The target is a CRISPR-associated protein of the Csx3 family. The site we are looking at lies mostly toward its C-terminal end, where β-strands and neighbouring loops offer a mix of hydrophobic and charged side chains.

Here is the target: MKEDVLFELEEKEKYTILSFRMEKNLVPSALYNLSPPNVNTRKGLILNGRGPIWLYAFLVHFYHPTPFLAVYDPRVGAVVIASHVPEFRPGDVLDIYLGEG

And here is our starting binder, a nanobody: QVQLQESGGGLVQPGGSLRLSCAASGFTIYDHAMYWVRQAPEKGLEWVSTILPRSGPTYYKDSVKGRFTVSRDNAKNTLYLQMNSLKPEDAAQYYCAKKAPGFTAEVTKVPEAMYRGQGTQVTVSS

This is the structural model for those sequences.
């Protein structure tokens, strides 16, 4: 089966990195069959990838149950988008460097 | 292995200046966020400043902003903290630090898990 979005998980001590990439331009209907991987919901999640705004919005919503969720921007760091833990709040920058690739 | 060694502390009068150095080995400081933290006697660690990797931004605790400047010399793999207009409340043992791999740290807080050196003492007295 050919996947429109390829996912890779890298589990760390205190968080998981979910990297994604697309081999071709993605169209919105790809969301109909998108099945993002299960993650350890006891750890925060860092999203790392290039993609359209609506894919990011979909993934942020999908992974909302994680303790905290951040998106990686190589010029800034991992920016917290959502948090259910008191240690972090939206807008916090985490010291996580994944490189520019 | 990661090693950090602070130096440049000493005794200075209020309003004086000091430049702290942190020699790093076992990793390249250009590629990592680097922190300055301090500890006064019988107090916990207090965050002072952070410089992000590469040409990234710098951050300062409000009480030191405009007086302290963090920088690095990549050729010497050395982190610096220039401290001007020193006040008695700045007296502390100063440490440079790097976050431990796989742990989280917000860039304006003391990392929960870190590598650091032995520290260098800054004393401010009139």

Numbering runs sequentially along each chain, without an antibody scheme. Nothing here is measured: every structure and every effect on binding is a model's prediction. Each trial alters the running best, beginning with this nanobody, which the model cannot place on the target with confidence.

## Trial 1: Pro53Met and Arg54Val

We begin in CDR2 with Pro53Met and Arg54Val, and the pair is predicted to bind worse. A rigid residue and a charged one give way to hydrophobic side chains, but neither design has a reliable pose, so contacts cannot tell us why. We keep the starting design.

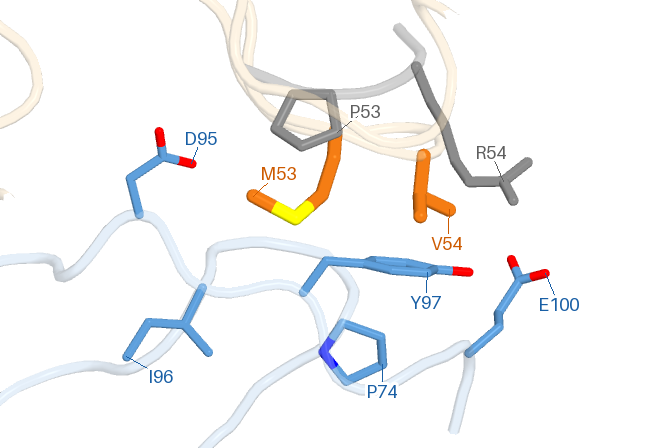
Pro53Met and Arg54Val, with old side chains in gray, new ones in orange, and target residues including Pro74, Tyr97 and Glu100 in blue. Throughout, dashed lines are the polar contacts of just the one model drawn; some don't hold up in repeat predictions, and the text doesn't count them.

## Trial 2: Glu106Ile

Next comes Glu106Ile, in CDR3, and by the model the design is far more likely to bind. We now have a confident pose, with Ile106 resting against the target's Phe88 and Asp92. Plausibly, glutamate is repelled by that aspartate, while isoleucine carries no charge and suits the aromatic ring. This becomes the running best.

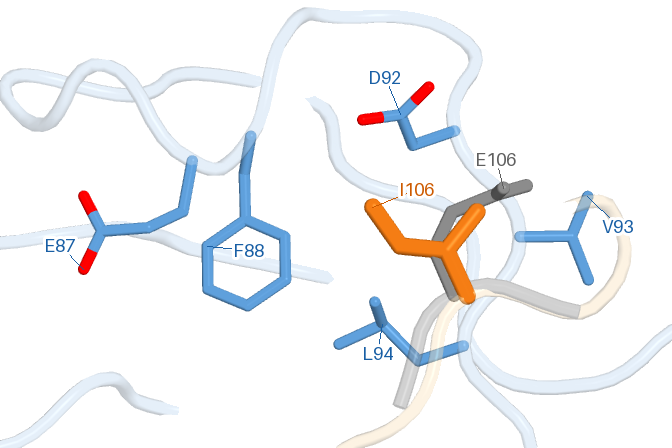
Glu106Ile beside the target's Glu87, Phe88, Asp92 and Leu94.

## Trial 3: Val107His

One step along CDR3, Val107His is far inferior by the score. Val107 makes a backbone-to-backbone hydrogen bond with the target's Val93 and lies against Val93 and Asp95. With histidine, the model no longer settles on a pose. Valine favors an extended backbone, and a larger, polar ring may upset this strand-like pairing. Valine stays.

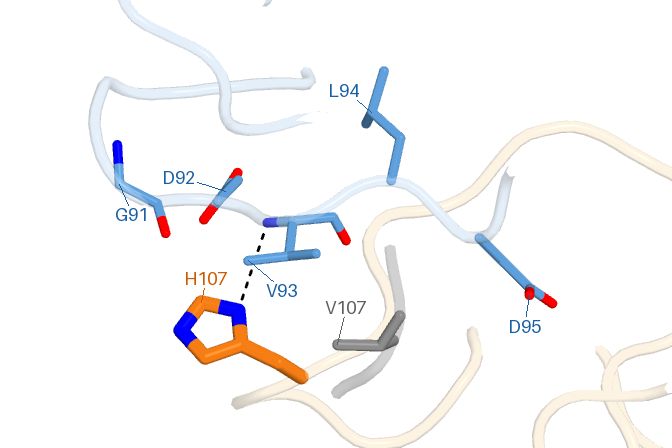
Val107His with the target stretch from Gly91 to Asp95.

## Trial 4: Ala105Thr

Ala105Thr, also in CDR3, is predicted to bind about as well as the running best. Either residue hydrogen-bonds through its backbone to the backbone of the target's Asp95, which suggests that the side chain has little to do here. We retain alanine.

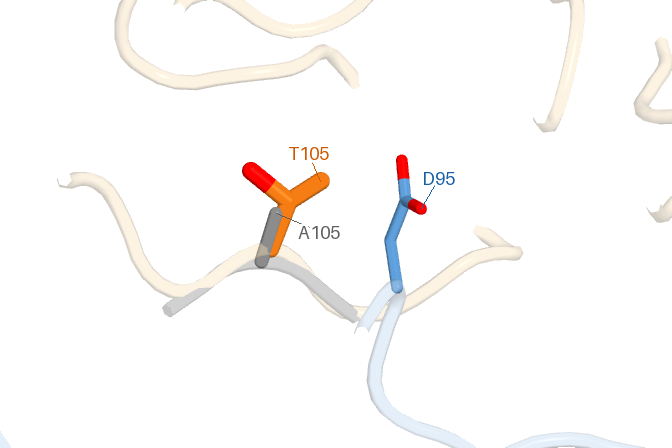
Ala105Thr next to the target's Asp95.

## Trial 5: Tyr35Asp and Arg54Ser

Now take Tyr35Asp in CDR1 with Arg54Ser in CDR2. Together they are predicted to bind far worse, and both are dropped. Beforehand, Tyr35 touches and hydrogen-bonds to the target's Asp95, and Arg54 does likewise with the target's Tyr97. Afterward, there is no dependable pose. Putting one aspartate near another could be costly, but we cannot divide the blame between the changes.

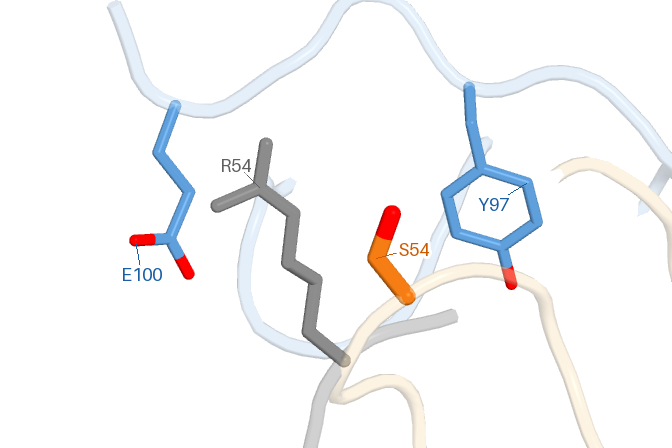
Arg54Ser with the target's Tyr97 and Glu100.

## Trial 6: Ala33Arg

With Ala33Arg, in CDR1, the nanobody is much less likely to bind, by the model. Alanine only grazes the target's Asp95. You might expect arginine to form a salt bridge there, yet the pose becomes uncertain, perhaps because so long a side chain has no room. We set it aside.

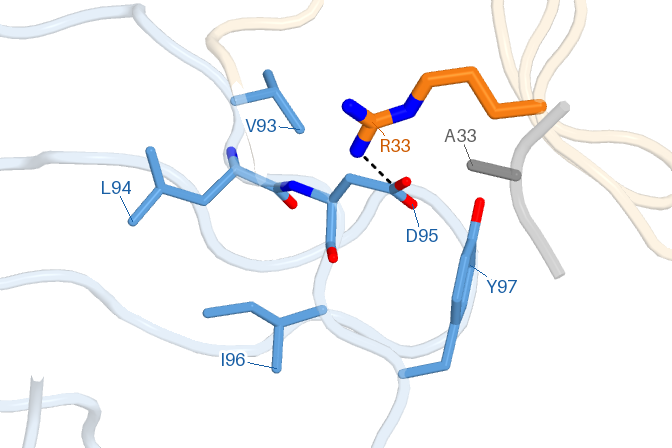
Ala33Arg and the target segment from Val93 to Tyr97.

## Trial 7: Ala33Gly

At the same position, Ala33Gly comes out about level by the score. Glycine keeps the faint contact with the target's Asp95. Elsewhere, the binder's Gly102 gains a backbone hydrogen bond to the target's Lys14, and the binder's Phe103 meets the target's Glu13, with no net benefit. Position 33 seems simply to need something small, and alanine remains.

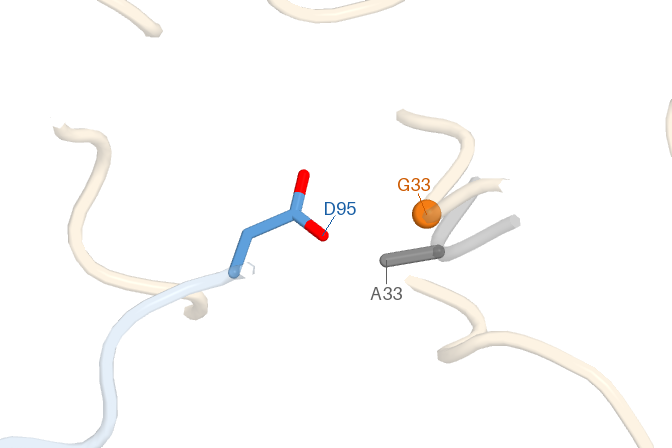
Ala33Gly alongside the target's Asp95.

## Trial 8: Pro57Ile

Back in CDR2, Pro57Ile is predicted to bind better, and it joins the running best. Proline brushes the target's Arg75; isoleucine brushes both Arg75 and Val76. A little more hydrophobic contact or a freer backbone might help, though such light contacts do not fully explain the gain.

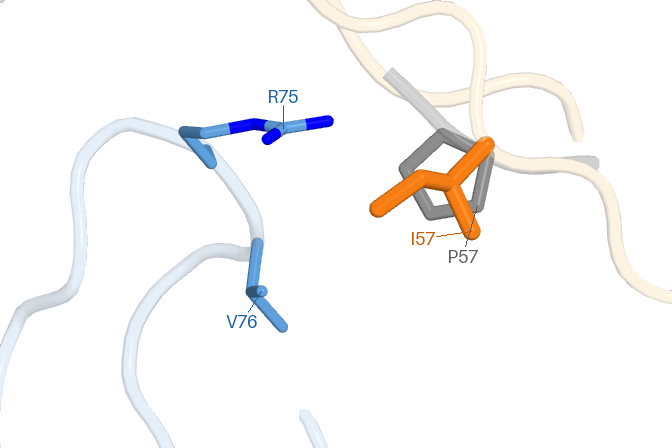
Pro57Ile near the target's Arg75 and Val76.

## Trial 9: Ile106His

Ile106His, in CDR3, is inferior by the score. Histidine keeps isoleucine's contacts with the target's Phe88 and Asp92, reaches Leu94, and adds a hydrogen bond to Asp92. But the binder's Pro53 and Arg54 lose their packing against the target's Tyr97, as does its Thr104 against Phe88. The local gain appears to cost fit elsewhere, so we stay with isoleucine.

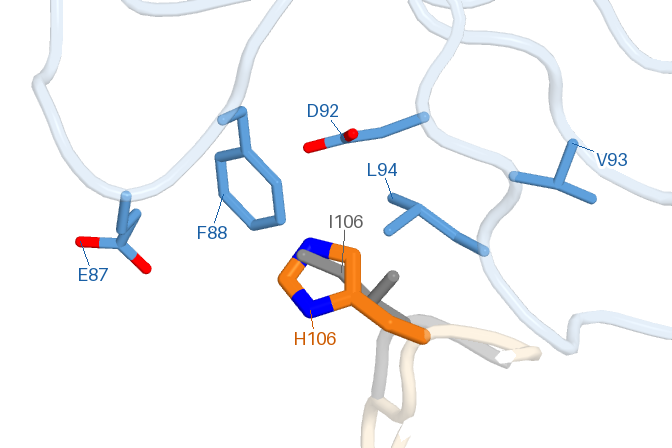
Ile106His among the target's Phe88, Asp92 and Leu94.

## Trial 10: Val107Asp

Val107Asp, in CDR3, is predicted to bind much worse and is discarded. Where valine pairs with the backbone of the target's Val93 and leans on Val93 and Asp95, aspartate leaves no trustworthy pose. Repulsion from Asp95 may contribute, but histidine also fares badly here, so the shared cause is probably the loss of a compact, hydrophobic, strand-favoring residue.

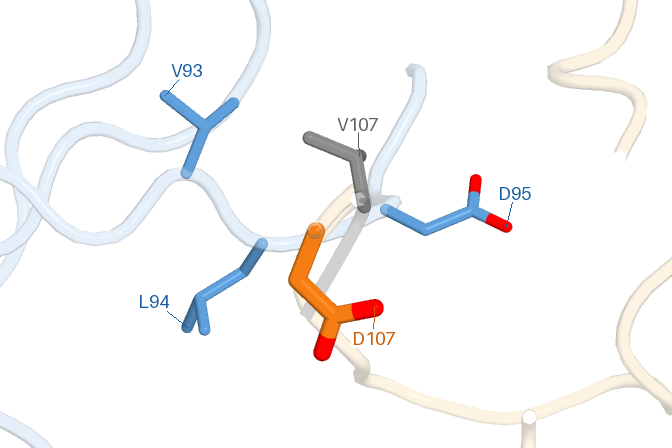
Val107Asp, laid onto the earlier design's pose, with the target's Val93, Leu94 and Asp95.

## Trial 11: Ser55Thr

Ser55Thr, in CDR2, leaves the design about as likely to bind, by the model. Both residues sit against the target's Arg75 and hydrogen-bond to its backbone. Threonine preserves the hydroxyl, and its extra methyl apparently adds nothing. We continue with serine.

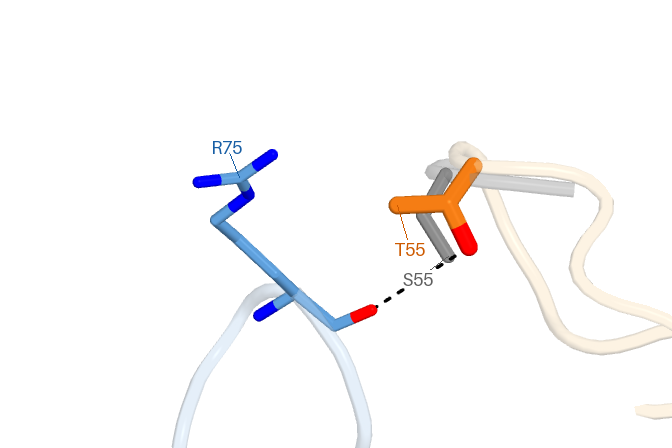
Ser55Thr beside the target's Arg75.

## Trial 12: Thr104Leu and Ala105Ser

Thr104Leu and Ala105Ser come together in CDR3, and the result is superior by the score. Thr104 touches the target's Phe88 and Leu94; leucine holds on to both and extends to Tyr15, Phe68 and Ile96, a largely hydrophobic patch. Ser105 keeps the backbone bond to the target's Asp95. The new contacts are leucine's, but neither change is tested alone, so the credit belongs to the pair. Both carry forward.

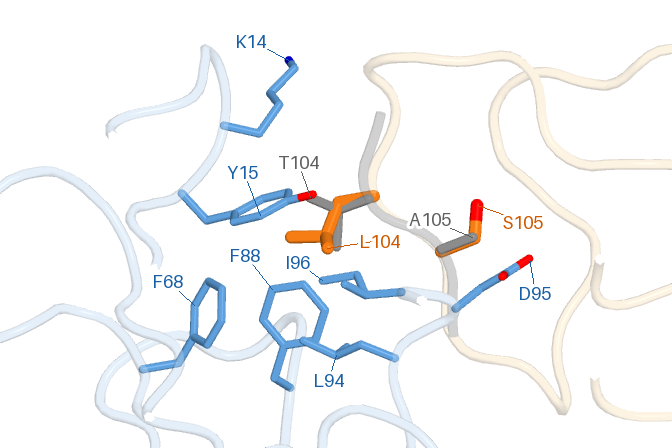
Thr104Leu and Ala105Ser with target residues including Tyr15, Phe68, Phe88, Leu94, Asp95 and Ile96.

## Trial 13: Arg54Ile

By the model, Arg54Ile in CDR2 makes the design less likely to bind. Isoleucine still lies against the target's Tyr97, but arginine's hydrogen bond to it is gone, and the binder's Pro53 loses its contact with that tyrosine too. Either loss could matter. Arginine stays.

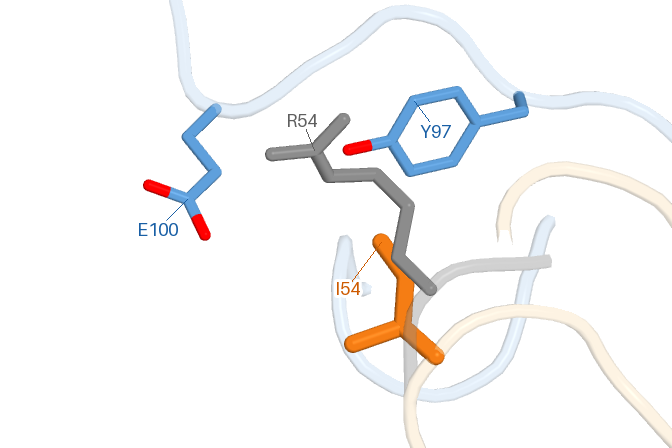
Arg54Ile near the target's Tyr97 and Glu100.

## Trial 14: Gly102Ala

Gly102Ala, in CDR3, is roughly tied with the running best by the score. Both residues just skim the target's Lys14. The binder's Tyr35 loses its packing against the target's Asp95, at no evident cost. The added methyl seems tolerated, but we keep glycine.

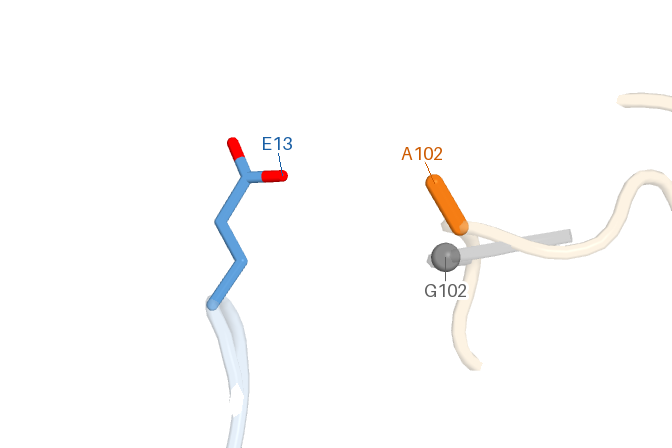
Gly102Ala with the target's Glu13.

## Trial 15: Tyr59Leu

Tyr59Leu, in CDR2, is predicted to bind better and becomes the running best. Tyrosine lightly touches the target's Val76 and Val93, whereas leucine makes no consistent contact. The binder's Tyr35 also loses its packing against Asp95, and its Arg54 loses both packing and hydrogen bond to the target's Tyr97. The contacts do not explain this gain, and they caution us against calling that arginine bond essential.

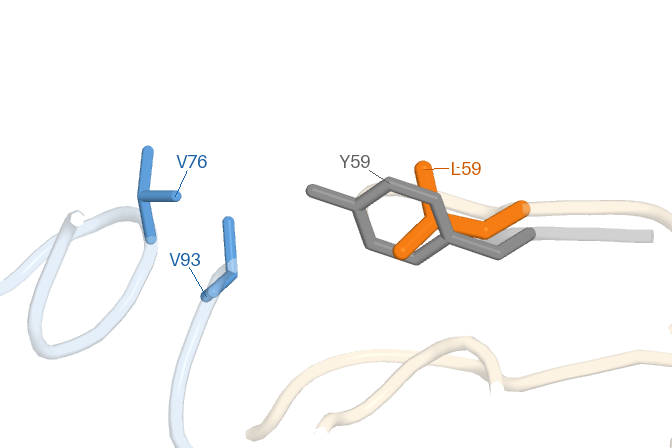
Tyr59Leu with the target's Val76 and Val93.

## Trial 16: Ile106Pro

Ile106Pro, in CDR3, is inferior by the score and is not kept. Proline meets the same target residues as isoleucine, Phe88 and Asp92, so the contacts offer no explanation. Its ring may constrain the backbone awkwardly between the binder's Ser105 and Val107, which both pair with the target.

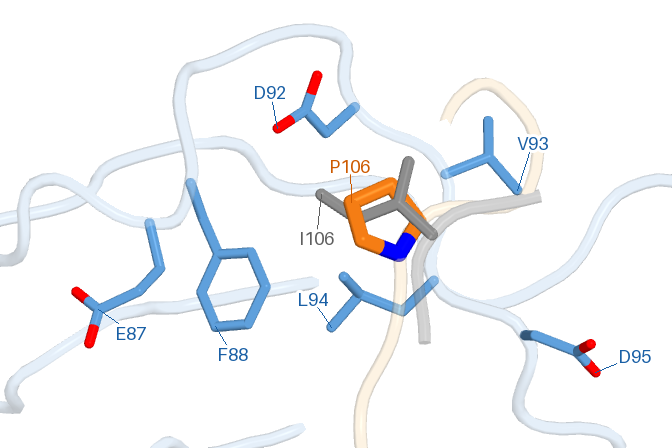
Ile106Pro with the target's Phe88 and the stretch from Asp92 to Asp95.

## The design and its target

The best design overall carries Pro57Ile, Tyr59Leu, Thr104Leu, Ala105Ser and Glu106Ile. It is predicted to bind far better than the start, and its modelled interface is confident.

Here is its sequence: QVQLQESGGGLVQPGGSLRLSCAASGFTIYDHAMYWVRQAPEKGLEWVSTILPRSGITLYKDSVKGRFTVSRDNAKNTLYLQMNSLKPEDAAQYYCAKKAPGFLSIVTKVPEAMYRGQGTQVTVSS

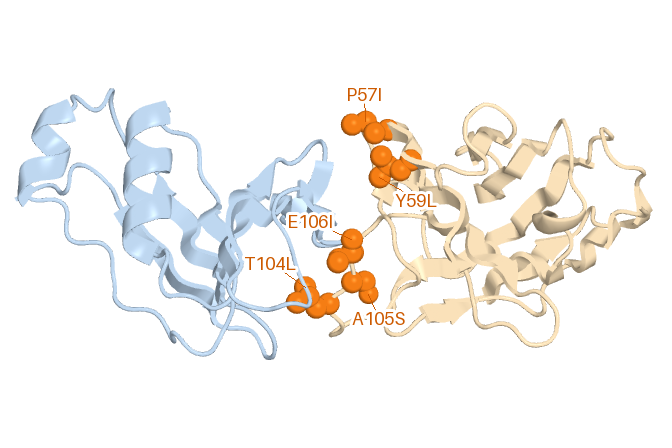
The whole final complex, with the target in pale blue, the binder in pale orange, and side chains that differ from the start as orange spheres.

So what does this target want? The predictions favor a CDR3 that pairs backbone to backbone with it, binder position 105 with the target's Asp95 and 107 with its Val93. Alanine, threonine and serine all preserve the bond at 105, while 107 favors valine. Hydrophobic side chains complete the fit: isoleucine at 106 against the target's Phe88 and Asp92, and leucine at 104, tested only alongside Ser105, in the patch around Phe68, Phe88 and Leu94.

Around that core, the binder's Tyr35 and Lys99 meet the target's Asp95, its Leu52 covers Val76, its Pro53 rests on Tyr97, and a small hydroxyl residue at 55 bonds to the backbone of Arg75. The predictions also favor a small residue at binder position 33 and, for less clear reasons, arginine at 54, isoleucine at 57 and leucine at 59. They argue against arginine at 33, histidine at 106 or 107, proline at 106, and acidic side chains facing the target's Asp92 and Asp95.